Designing a minibinder against a Bermanella marisrubri OmpA family protein

A glycine at the very end of a helix was the most distinctive residue of this site, with no side chain to shield its backbone. It belonged to the target, an OmpA family protein from Bermanella marisrubri (the sequence may be just one domain). Every structure and binding effect described here was computed, and none was measured.

Target sequence: MSQKEVVSEEFPHAGTSMQEGQSLLAANDDESPKQTFLSAVQFDFDSSELTGKARMKLLAKMADLQKQGVSSVSVFGFTDNVGAEAYNKNLAKDRASTVARFLANGGVQINEVVGKPLCCYLVDNESDQNRHVNRRAEIHLGN

Starting binder, 73 residues: PEDFDDFDDDELFKLDDNELFEIFVEWAKSFEDMDDDQRRKLRKYAKAIEERFEWPSGRIRIRQLMDVLDEQA

This is the structural model for those sequences.
Amino acid sequence: MSQKEVVSEEFPHAGTSMQEGQSLLAANDDESPKQTFLSAVQFDFDSSELTGKARMKLLAKMADLQKQGVSSVSVFGFTDNVGAEAYNKNLAKDRASTVARFLANGGVQINEVVGKPLCCYLVDNESDQNRHVNRRAEIHLGN
Amino acid sequence: PEDFDDFDDDELFKLDDNELFEIFVEWAKSFEDMDDDQRRKLRKYAKAIEERFEWPSGRIRIRQLMDVLDEQA
């Protein structure tokens, strides 16, 4: 009854869905992700707390959004490849929610808050430095 | 008006809340490069701006900015 030995197969890479990320990146007019992408902040391992650097970056982004007349944004949270899928699902959503709450408290309207665990890596996960790049939340035009 | 060393109290009076927030963020980006007198001046201005701002979101933005800067103290 309690033999819950996990097979050595790691589901994170098998559960990775590049389809949604690829569709967004391969979007329409000139294939430039910069047309919806606004900024990103990174997180320490196993954390959804905003660092001081991340908070400063978000505050600067608020000034830019105000200057550009942007009324709403969407926030997507990501993880690296470490850990179980269920755990990373919560972590990705928590990262997105933390950023969204920070922006909303500053008066930015939030359209979507989505966790995208174990997918959509910007770089491979072969080093600690690269995994840090993947541990992030991205801010996009909300429309 | 973006040169921090030349900025004075009279210029705070002339800018609107949006302009003040935008300029203050630009100064805060350089906080780690500021000397003690510049940092003290920045904190003085942040308090004056927070007391002046009439929009609730703007006061929250300044509060959050000061929280970040105070963690560096």
């Amino acid at each position: 009854m309690s033999q819950k030995e996990v097979v050595s197969e790691e589901f994170p890479h098998a559960g990775t869905s590049m389809q949604e990320g690829q569709s967004l990146l391969a979007a329409n007019d000139d294939e430039s992700p910069k047309q919806t992408f606004l900024s990103a902040v990174q997180f320490d391992f196993d954390s959804s707390e905003l660092t001081g650097k991340a908070r400063m970056k978000l505050l600067a982004k608020m000034a830019d959004l105000q200057k550009q007349g942007v009324s709403s944004v969407s926030v997507f949270g990501f993880t690296d490849n470490v850990g179980a899928e269920a755990y990373n699902k919560n972590l990705a959503k928590d990262r997105a929610s933390t950023v969204a709450r920070f922006l909303a408290n500053g008066g930015v309207q939030i359209n979507e808050v989505v966790g995208k665990p174990l997918c959509c890596y910007l770089v491979d996960n072969e080093s600690d430095q690269n995994r840090h790049v993947n541990r992030r939340a991205e801010i996009h035009l909300g429309n | 008006p973006e040169d921090f060393d030349d900025f004075d109290d009279d210029e705070l009076f002339k800018l609107d809340d949006n302009e003040l927030f935008e300029i203050f963020v630009e100064w805060a980006k350089s906080f780690e490069d500021m000397d003690d007198d510049q940092r003290r001046k920045l904190r003085k201005y942040a308090k004056a701006i927070e007391e002046r701002f009439e929009w609730p979101s703007g006061r929250i933005r300044i509060r959050q900015l000061m929280d970040v800067l105070d963690e560096q103290a």

That glycine was G106. The binder met the site with its second and fourth helices. From helix 2, N18 and E22 hydrogen bonded to target Q66, while F21, V25 and A28 lay along the target stretch from M56 to A63. From helix 4, I60, R61 and Q64 covered the area around target F102, N105 and G106, L65 and V68 sat against target M56, and E71 paired with target R55. Each trial made swaps in the parent, meaning the best design up to then, and was compared with it.

In trial 1, R61Q yielded a much looser predicted binder. The parent's arginine had lain against target M62 and G106, hydrogen bonding to Q66 and the G106 backbone. With glutamine, the binder could not be placed reliably. The end of a helix exposes carbonyl oxygens that suit a long, positive side chain, and glutamine probably lacked both the reach and the charge.

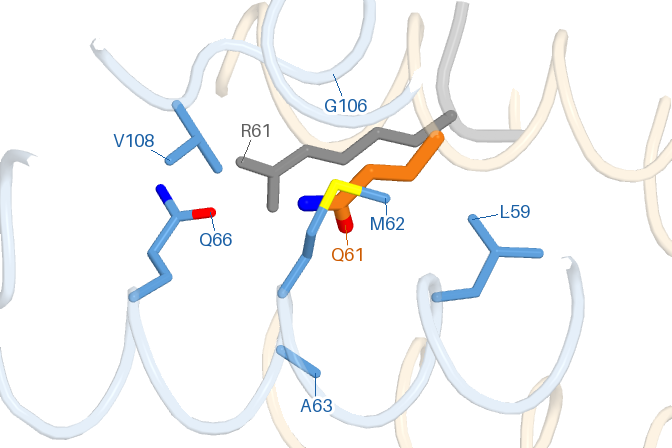
R61Q near target M62, Q66 and G106, with the old side chain gray, the new one orange and target residues blue. These views use one predicted model apiece and draw its polar contacts as dashes; the text counts only contacts that most of the models share.

The complex bearing R61H, in trial 2, was predicted to be far looser than the parent's, and its geometry was uncertain. Histidine can donate hydrogen bonds, but it is short and mostly neutral, so it presumably could not span target M62 and G106 as arginine had.

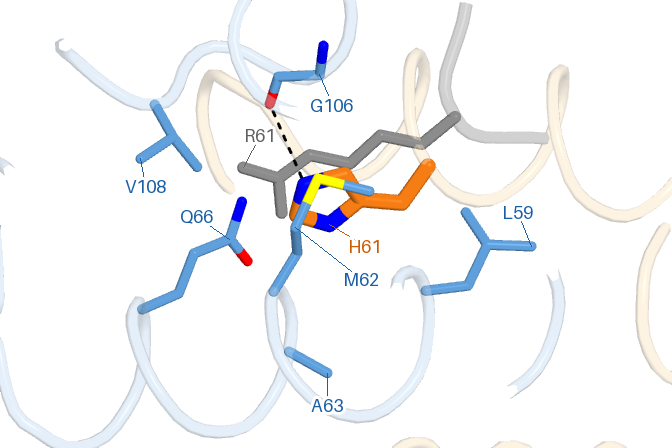
R61H near target M62, Q66 and G106.

With E22M, D67E and L69Q swapped in for trial 3, the binder ended up much weaker in prediction. Methionine could not keep E22's hydrogen bond to target Q66, while D67 and L69 had only grazed target R55 and M56. No dependable complex emerged, so the blame could not be divided.

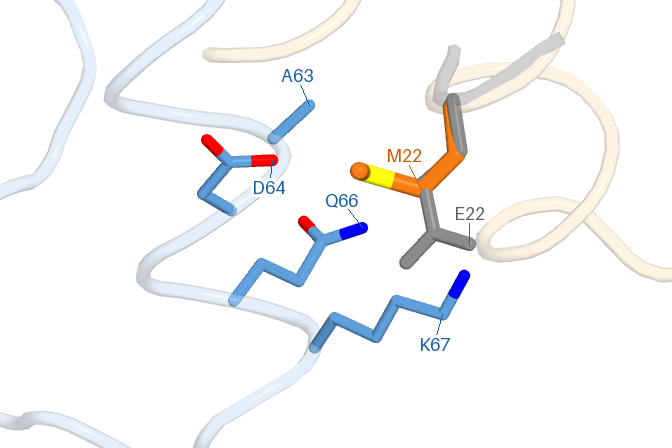
E22M overlaid on the parent's pose, near target Q66 and K67.

N18D, R61E, L65Y and D67L left the trial 4 binder far weaker by computation, with no settled position on the target. Glutamate reversed the charge facing the target's G106 backbone, and tyrosine added bulk where leucine had fitted against target M56 and L59. Either could have hurt, as could the other swaps.

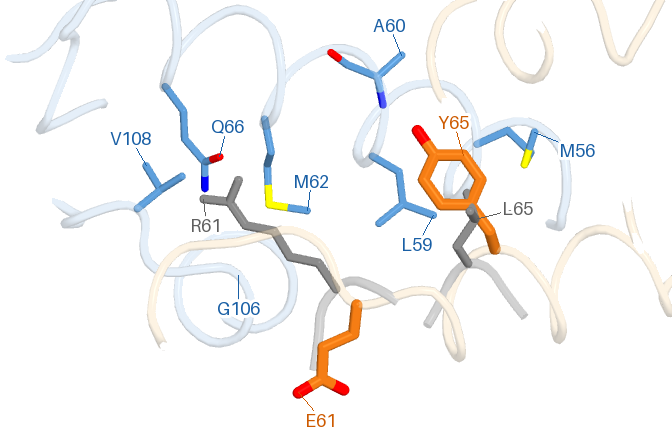
R61E and L65Y near target M56, L59, M62 and G106.

Trial 5's Q64M was an affinity-neutral change in the prediction. Glutamine had rested on target L59 and F102, and methionine kept those while reaching N105 and G106. A flexible, nonpolar chain seemed to suit this patch, but the wider contact brought no clear gain, and the parent stayed.

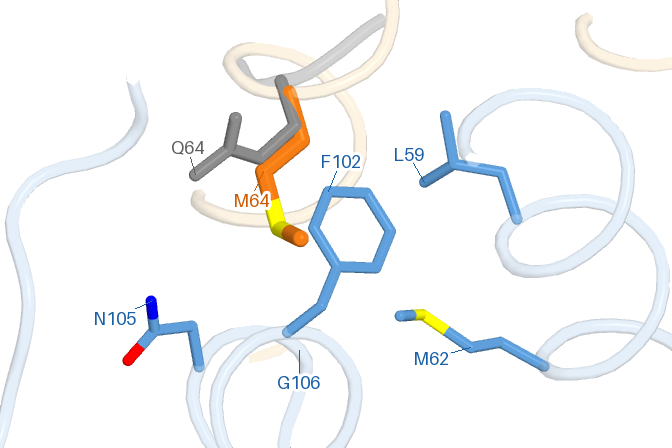
Q64M near target L59, F102, N105 and G106, with the old binder overlaid on the new pose.

E22F, S57A and E71R, applied in trial 6, yielded a far looser modelled binder with no trustworthy placement. Phenylalanine gave up the hydrogen bond to target Q66, and arginine put a positive charge opposite target R55, where a salt bridge had been. Both were plausible costs. Binder S57 had only skimmed the target around G106.

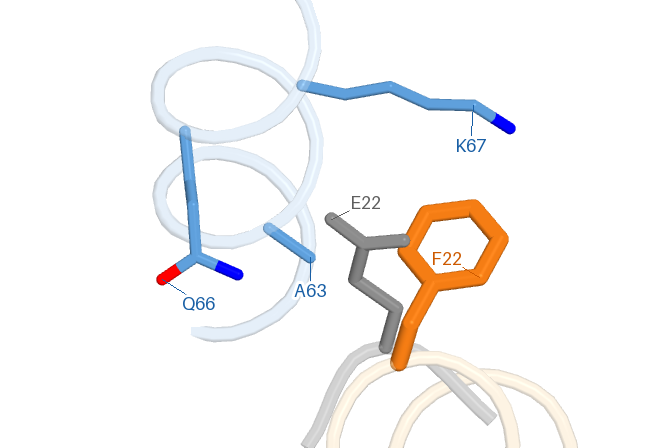
E22F overlaid on the parent's pose, near target A63, Q66 and K67.

In trial 7, the complex carrying E22D, A28L, D67M and E71K was computed to be much looser, and its arrangement was unresolved. Lysine again set like charges together at target R55. Aspartate shortened the reach toward target Q66, and leucine may have crowded target M56, but no swap was tested alone.

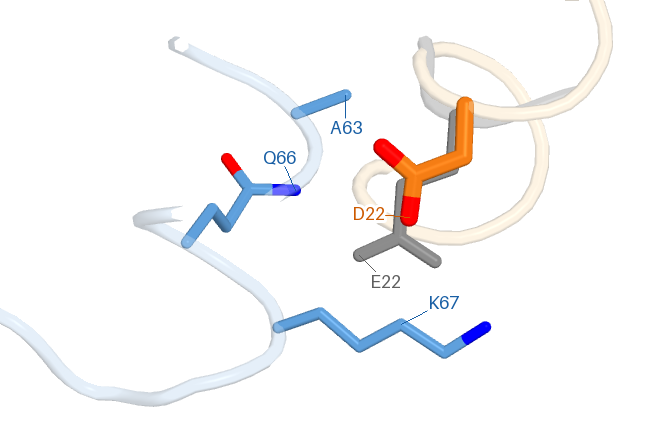
E22D overlaid on the parent's pose, near target Q66 and K67.

Given V25G, E32D, R61H and E71D in trial 8, the binder ended up far weaker in the model, without a credible docking. R61H had been enough for that on its own, so little could be learned about the rest. Glycine also removed the side chain resting on target A60, and binder E32 had made no lasting contact.

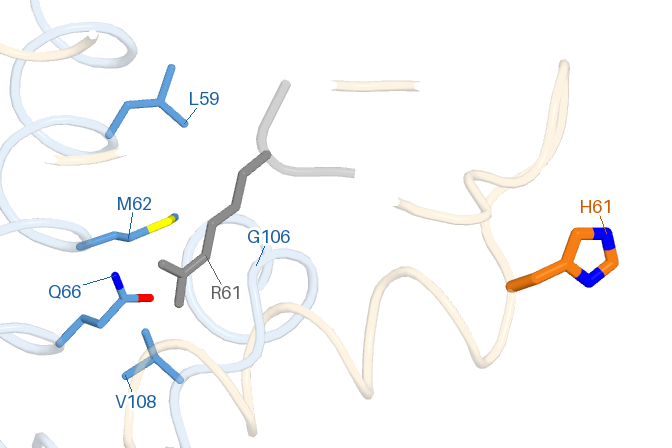
R61H overlaid on the parent's pose, near target M62, Q66 and G106.

F21M, K29R, W55L and L69F left trial 9 with a much weaker predicted binder and no reliable complex. Binder F21 had spread its ring across target M62 and A63, whereas the other positions lay at the fringe of the interface. Losing that flat, nonpolar surface was a reasonable suspect, though an unproven one.

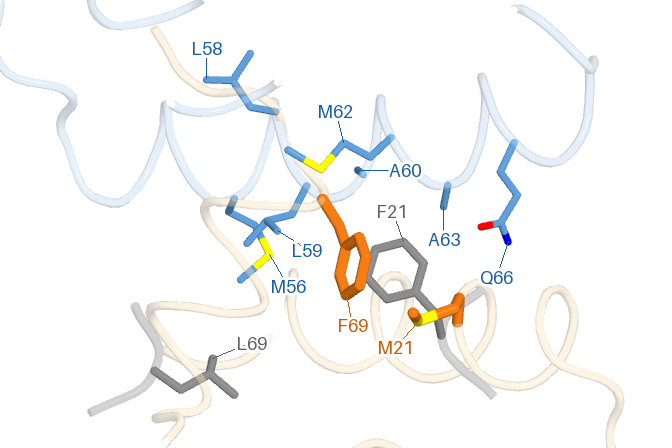
F21M and L69F overlaid on the parent's pose, near target M56, M62 and A63.

N18A, in trial 10, was a strongly affinity-enhancing change by prediction, and it became the parent. The hydrogen bond to target Q66 came from the binder's backbone, so alanine kept it and still touched that residue. Binder L69 also settled against target M56. Alanine favors helices more than asparagine does and may have steadied helix 2, but the contacts alone did not explain so large a gain.

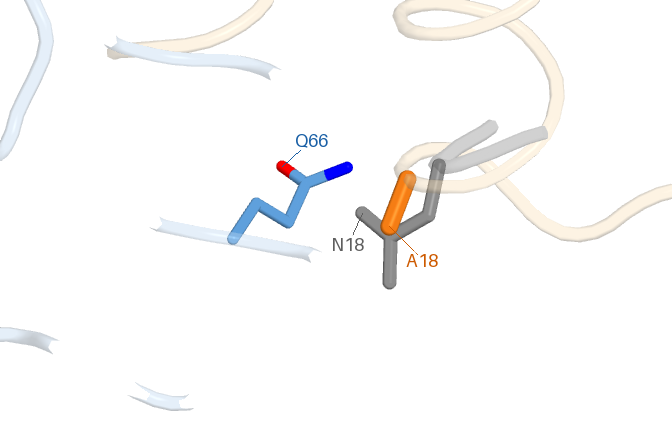
N18A beside target Q66.

Applied to this parent in trial 11, I60R, R61H and V68T yielded a far looser predicted binder that could not be positioned with confidence. I60 had leaned on target N105, and V68 on target G52, R55 and M56. With R61H present, the effect of the other swaps could not be read.

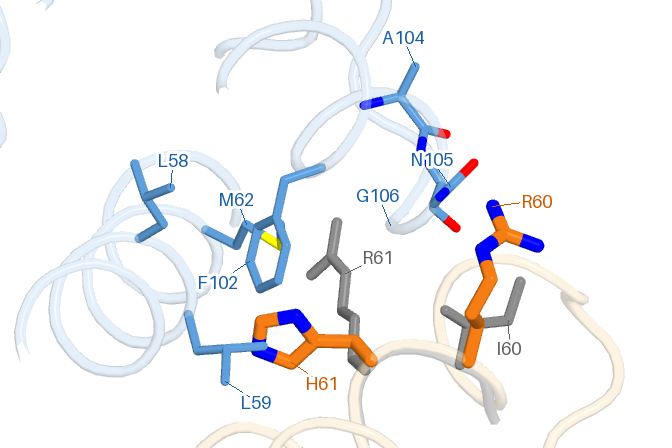
R61H and I60R overlaid on the parent's pose, near target M62, N105 and G106.

The trial 12 complex, with F21S, E22W, Q64S and L65M, was expected to be much looser, and its structure remained in doubt. The serines cut back side chains that had covered target M62, A63, L59 and F102, while tryptophan replaced an acid beside target Q66 and K67. The combined loss of surface and polar pairing probably mattered.

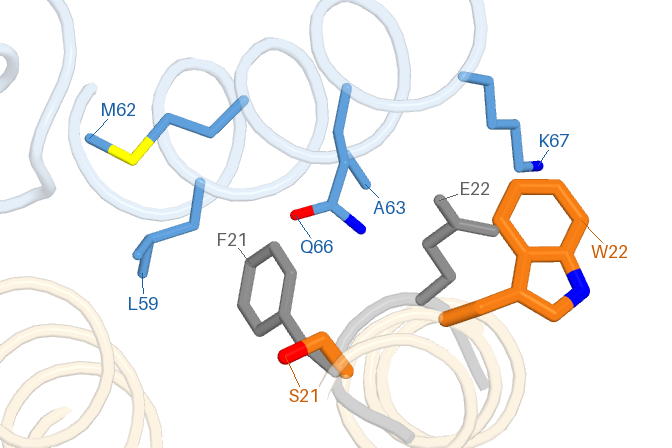
E22W and F21S overlaid on the parent's pose, near target M62, A63, Q66 and K67.

With V25G, I60R and E71D swapped in for trial 13, the binder ended up far weaker in prediction. R60 still touched target N105, and D71 kept the salt bridge to target R55. Helix 2, however, seemed to shift. G25 lost valine's contact with target A60, binder F21 left target M62 and A63, and binder A18 lost its bond to Q66. New contacts from binder A28, K29 and F31 evidently did not compensate. Glycine, which leaves a gap and loosens helices, was the likeliest cause.

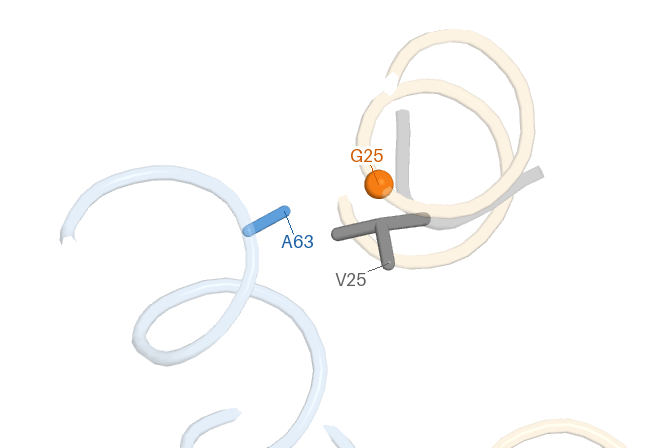
V25G near target A63, with the old binder overlaid on the new pose.

I60R, E71D and Q72M left the trial 14 binder stronger by prediction, and all were carried forward. R60 added a hydrogen bond to the backbone of target N105, which isoleucine's side chain could not make. D71 held target R55, and M72 brushed target M56. Binder E22 traded its bond to target Q66 for a salt bridge with K67, and binder F21 and V25 reached target L59, while Q64 lost L59 and V68 lost G52. No single swap could be credited, but the contrast with trial 13 strengthened the case against V25G.

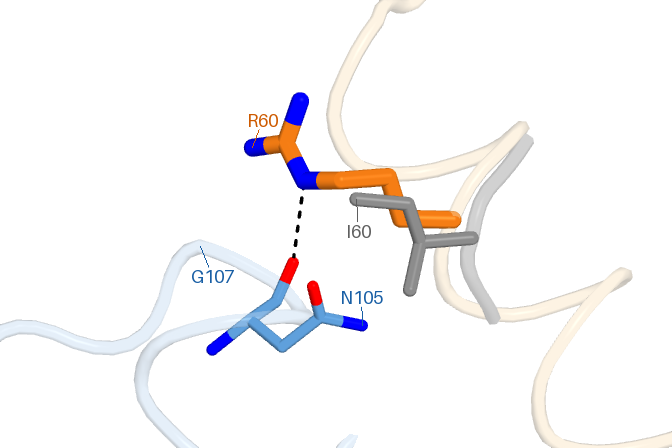
I60R near target N105 and G107.

In trial 15, D17K, R61H, Q64M and V68T together were a sharply affinity-reducing change in the model. H61 kept a hydrogen bond to the target's G106 backbone but lost M62, as did binder F21, and binder E22 came close to the like-charged target D64. M64 spread over the patch around target F102, T68 kept valine's contacts, and K17 made no steady contact. If R61H was again responsible, the hydrogen bond alone could not replace arginine's length and charge.

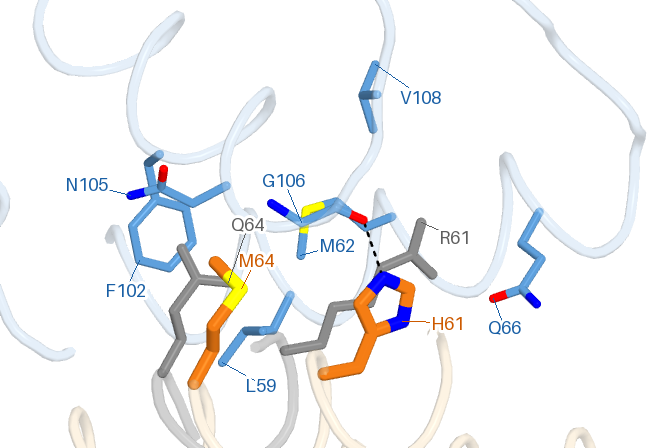
Q64M and R61H near target M62, F102, N105 and G106.

P1S, Q64M, L65V and V68T, applied in trial 16, yielded a tighter predicted binder, which became the parent. M64 gave up glutamine's hydrogen bond to the target's F102 backbone but covered L59, F102, N105 and G106. V65 kept target L59 and let go of M56, while T68 and binder M72 both reached target G52. Binder V25, A28 and R60 lost some contact, and S1 had no steady partner. Smaller residue 65 may have let helix 4 sit differently, but Q64M alone had been neutral in an earlier parent, and the gain belonged to the set.

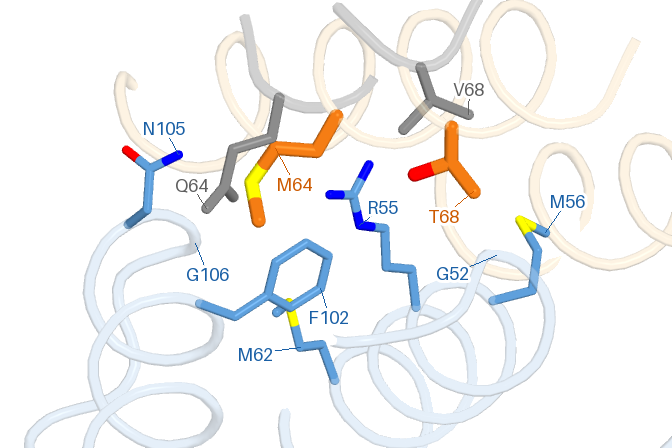
Q64M and V68T near target G52, R55, M56, F102 and G106.

The complex bearing R61H alone, in trial 17, was predicted to be far looser than this parent's, with no dependable pose. Arginine had still been resting on target M62 and bonding to the G106 backbone. Even with R60 next door, it appeared to be needed.

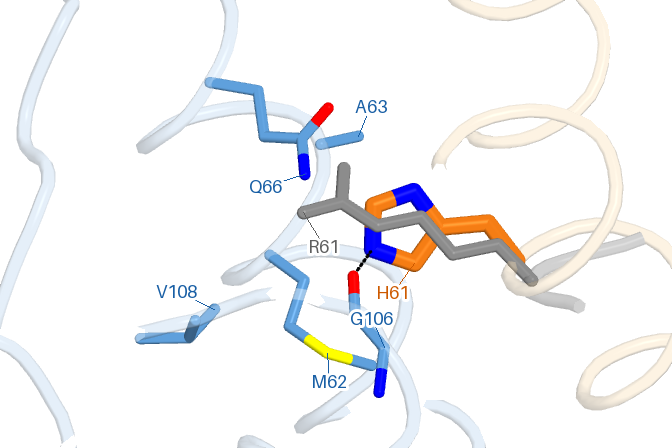
R61H near target M62, Q66 and G106.

With A28I swapped in for trial 18, the binder ended up much weaker by computation. Isoleucine pressed on target M56, which alanine had only grazed, but the salt bridge from binder E22 to target K67 disappeared. The extra bulk may have levered helix 2 out of place, so that closer contact at one end cost the other.

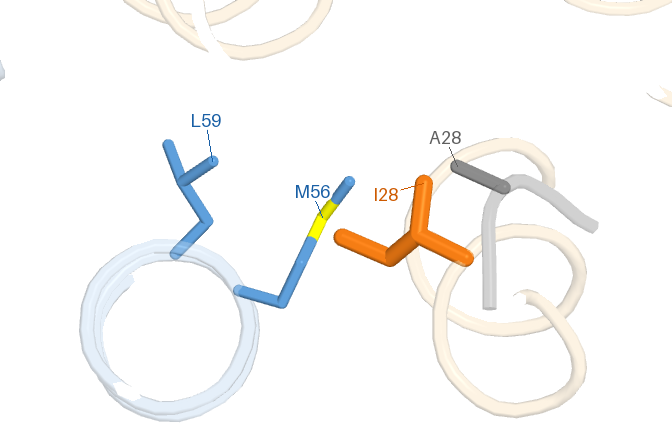
A28I near target M56 and L59.

F21M, M64L and M72Y left the trial 19 binder far weaker in prediction, its placement uncertain. The ring over target M62 and A63 was gone, a branched leucine replaced the pliable chain by target F102 and G106, and a large tyrosine took the place beside target G52. Any of these could have spoiled the fit.

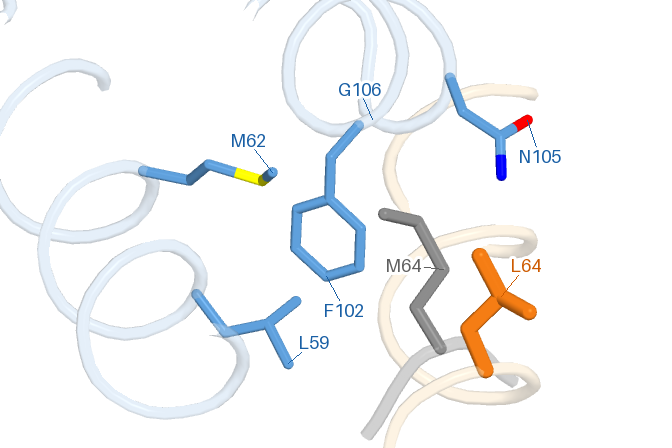
M64L overlaid on the parent's pose, near target L59, F102, N105 and G106.

The best design overall came from trial 16 and carried P1S, N18A, I60R, Q64M, L65V, V68T, E71D and Q72M. It was predicted to bind far better than the starting design, with a confidently modelled interface.

Final binder: SEDFDDFDDDELFKLDDAELFEIFVEWAKSFEDMDDDQRRKLRKYAKAIEERFEWPSGRRRIRMVMDTLDDMA

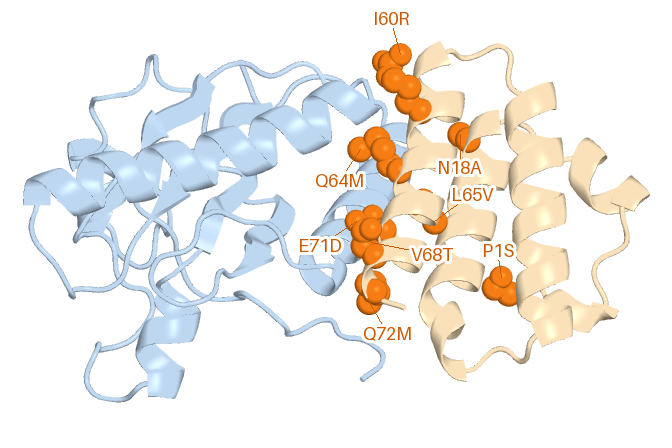
The whole final complex, with the target pale blue, the binder pale orange and the side chains that differ from the start as orange spheres.

The predictions favored, above all, arginine at binder position 61, lying across target M62 and bonding to the G106 backbone, with a second arginine at 60 fitting beside N105. They favored alanine at 18 next to target Q66, and a nonpolar face of F21, V25, M64 and V65 over target L59, A60, M62, A63 and F102. Acids at binder 22 and 71 paired with target K67 and R55, while T68 and M72 covered the end near target G52. Apart from positions 18 and 61, these preferences rested mainly on contacts and grouped swaps. The clearest things to avoid were a shorter replacement for R61 and isoleucine's bulk at 28. Less certainly, the predictions also disfavored glycine at 25, loss of the ring at 21, and a positive charge at 71 facing target R55.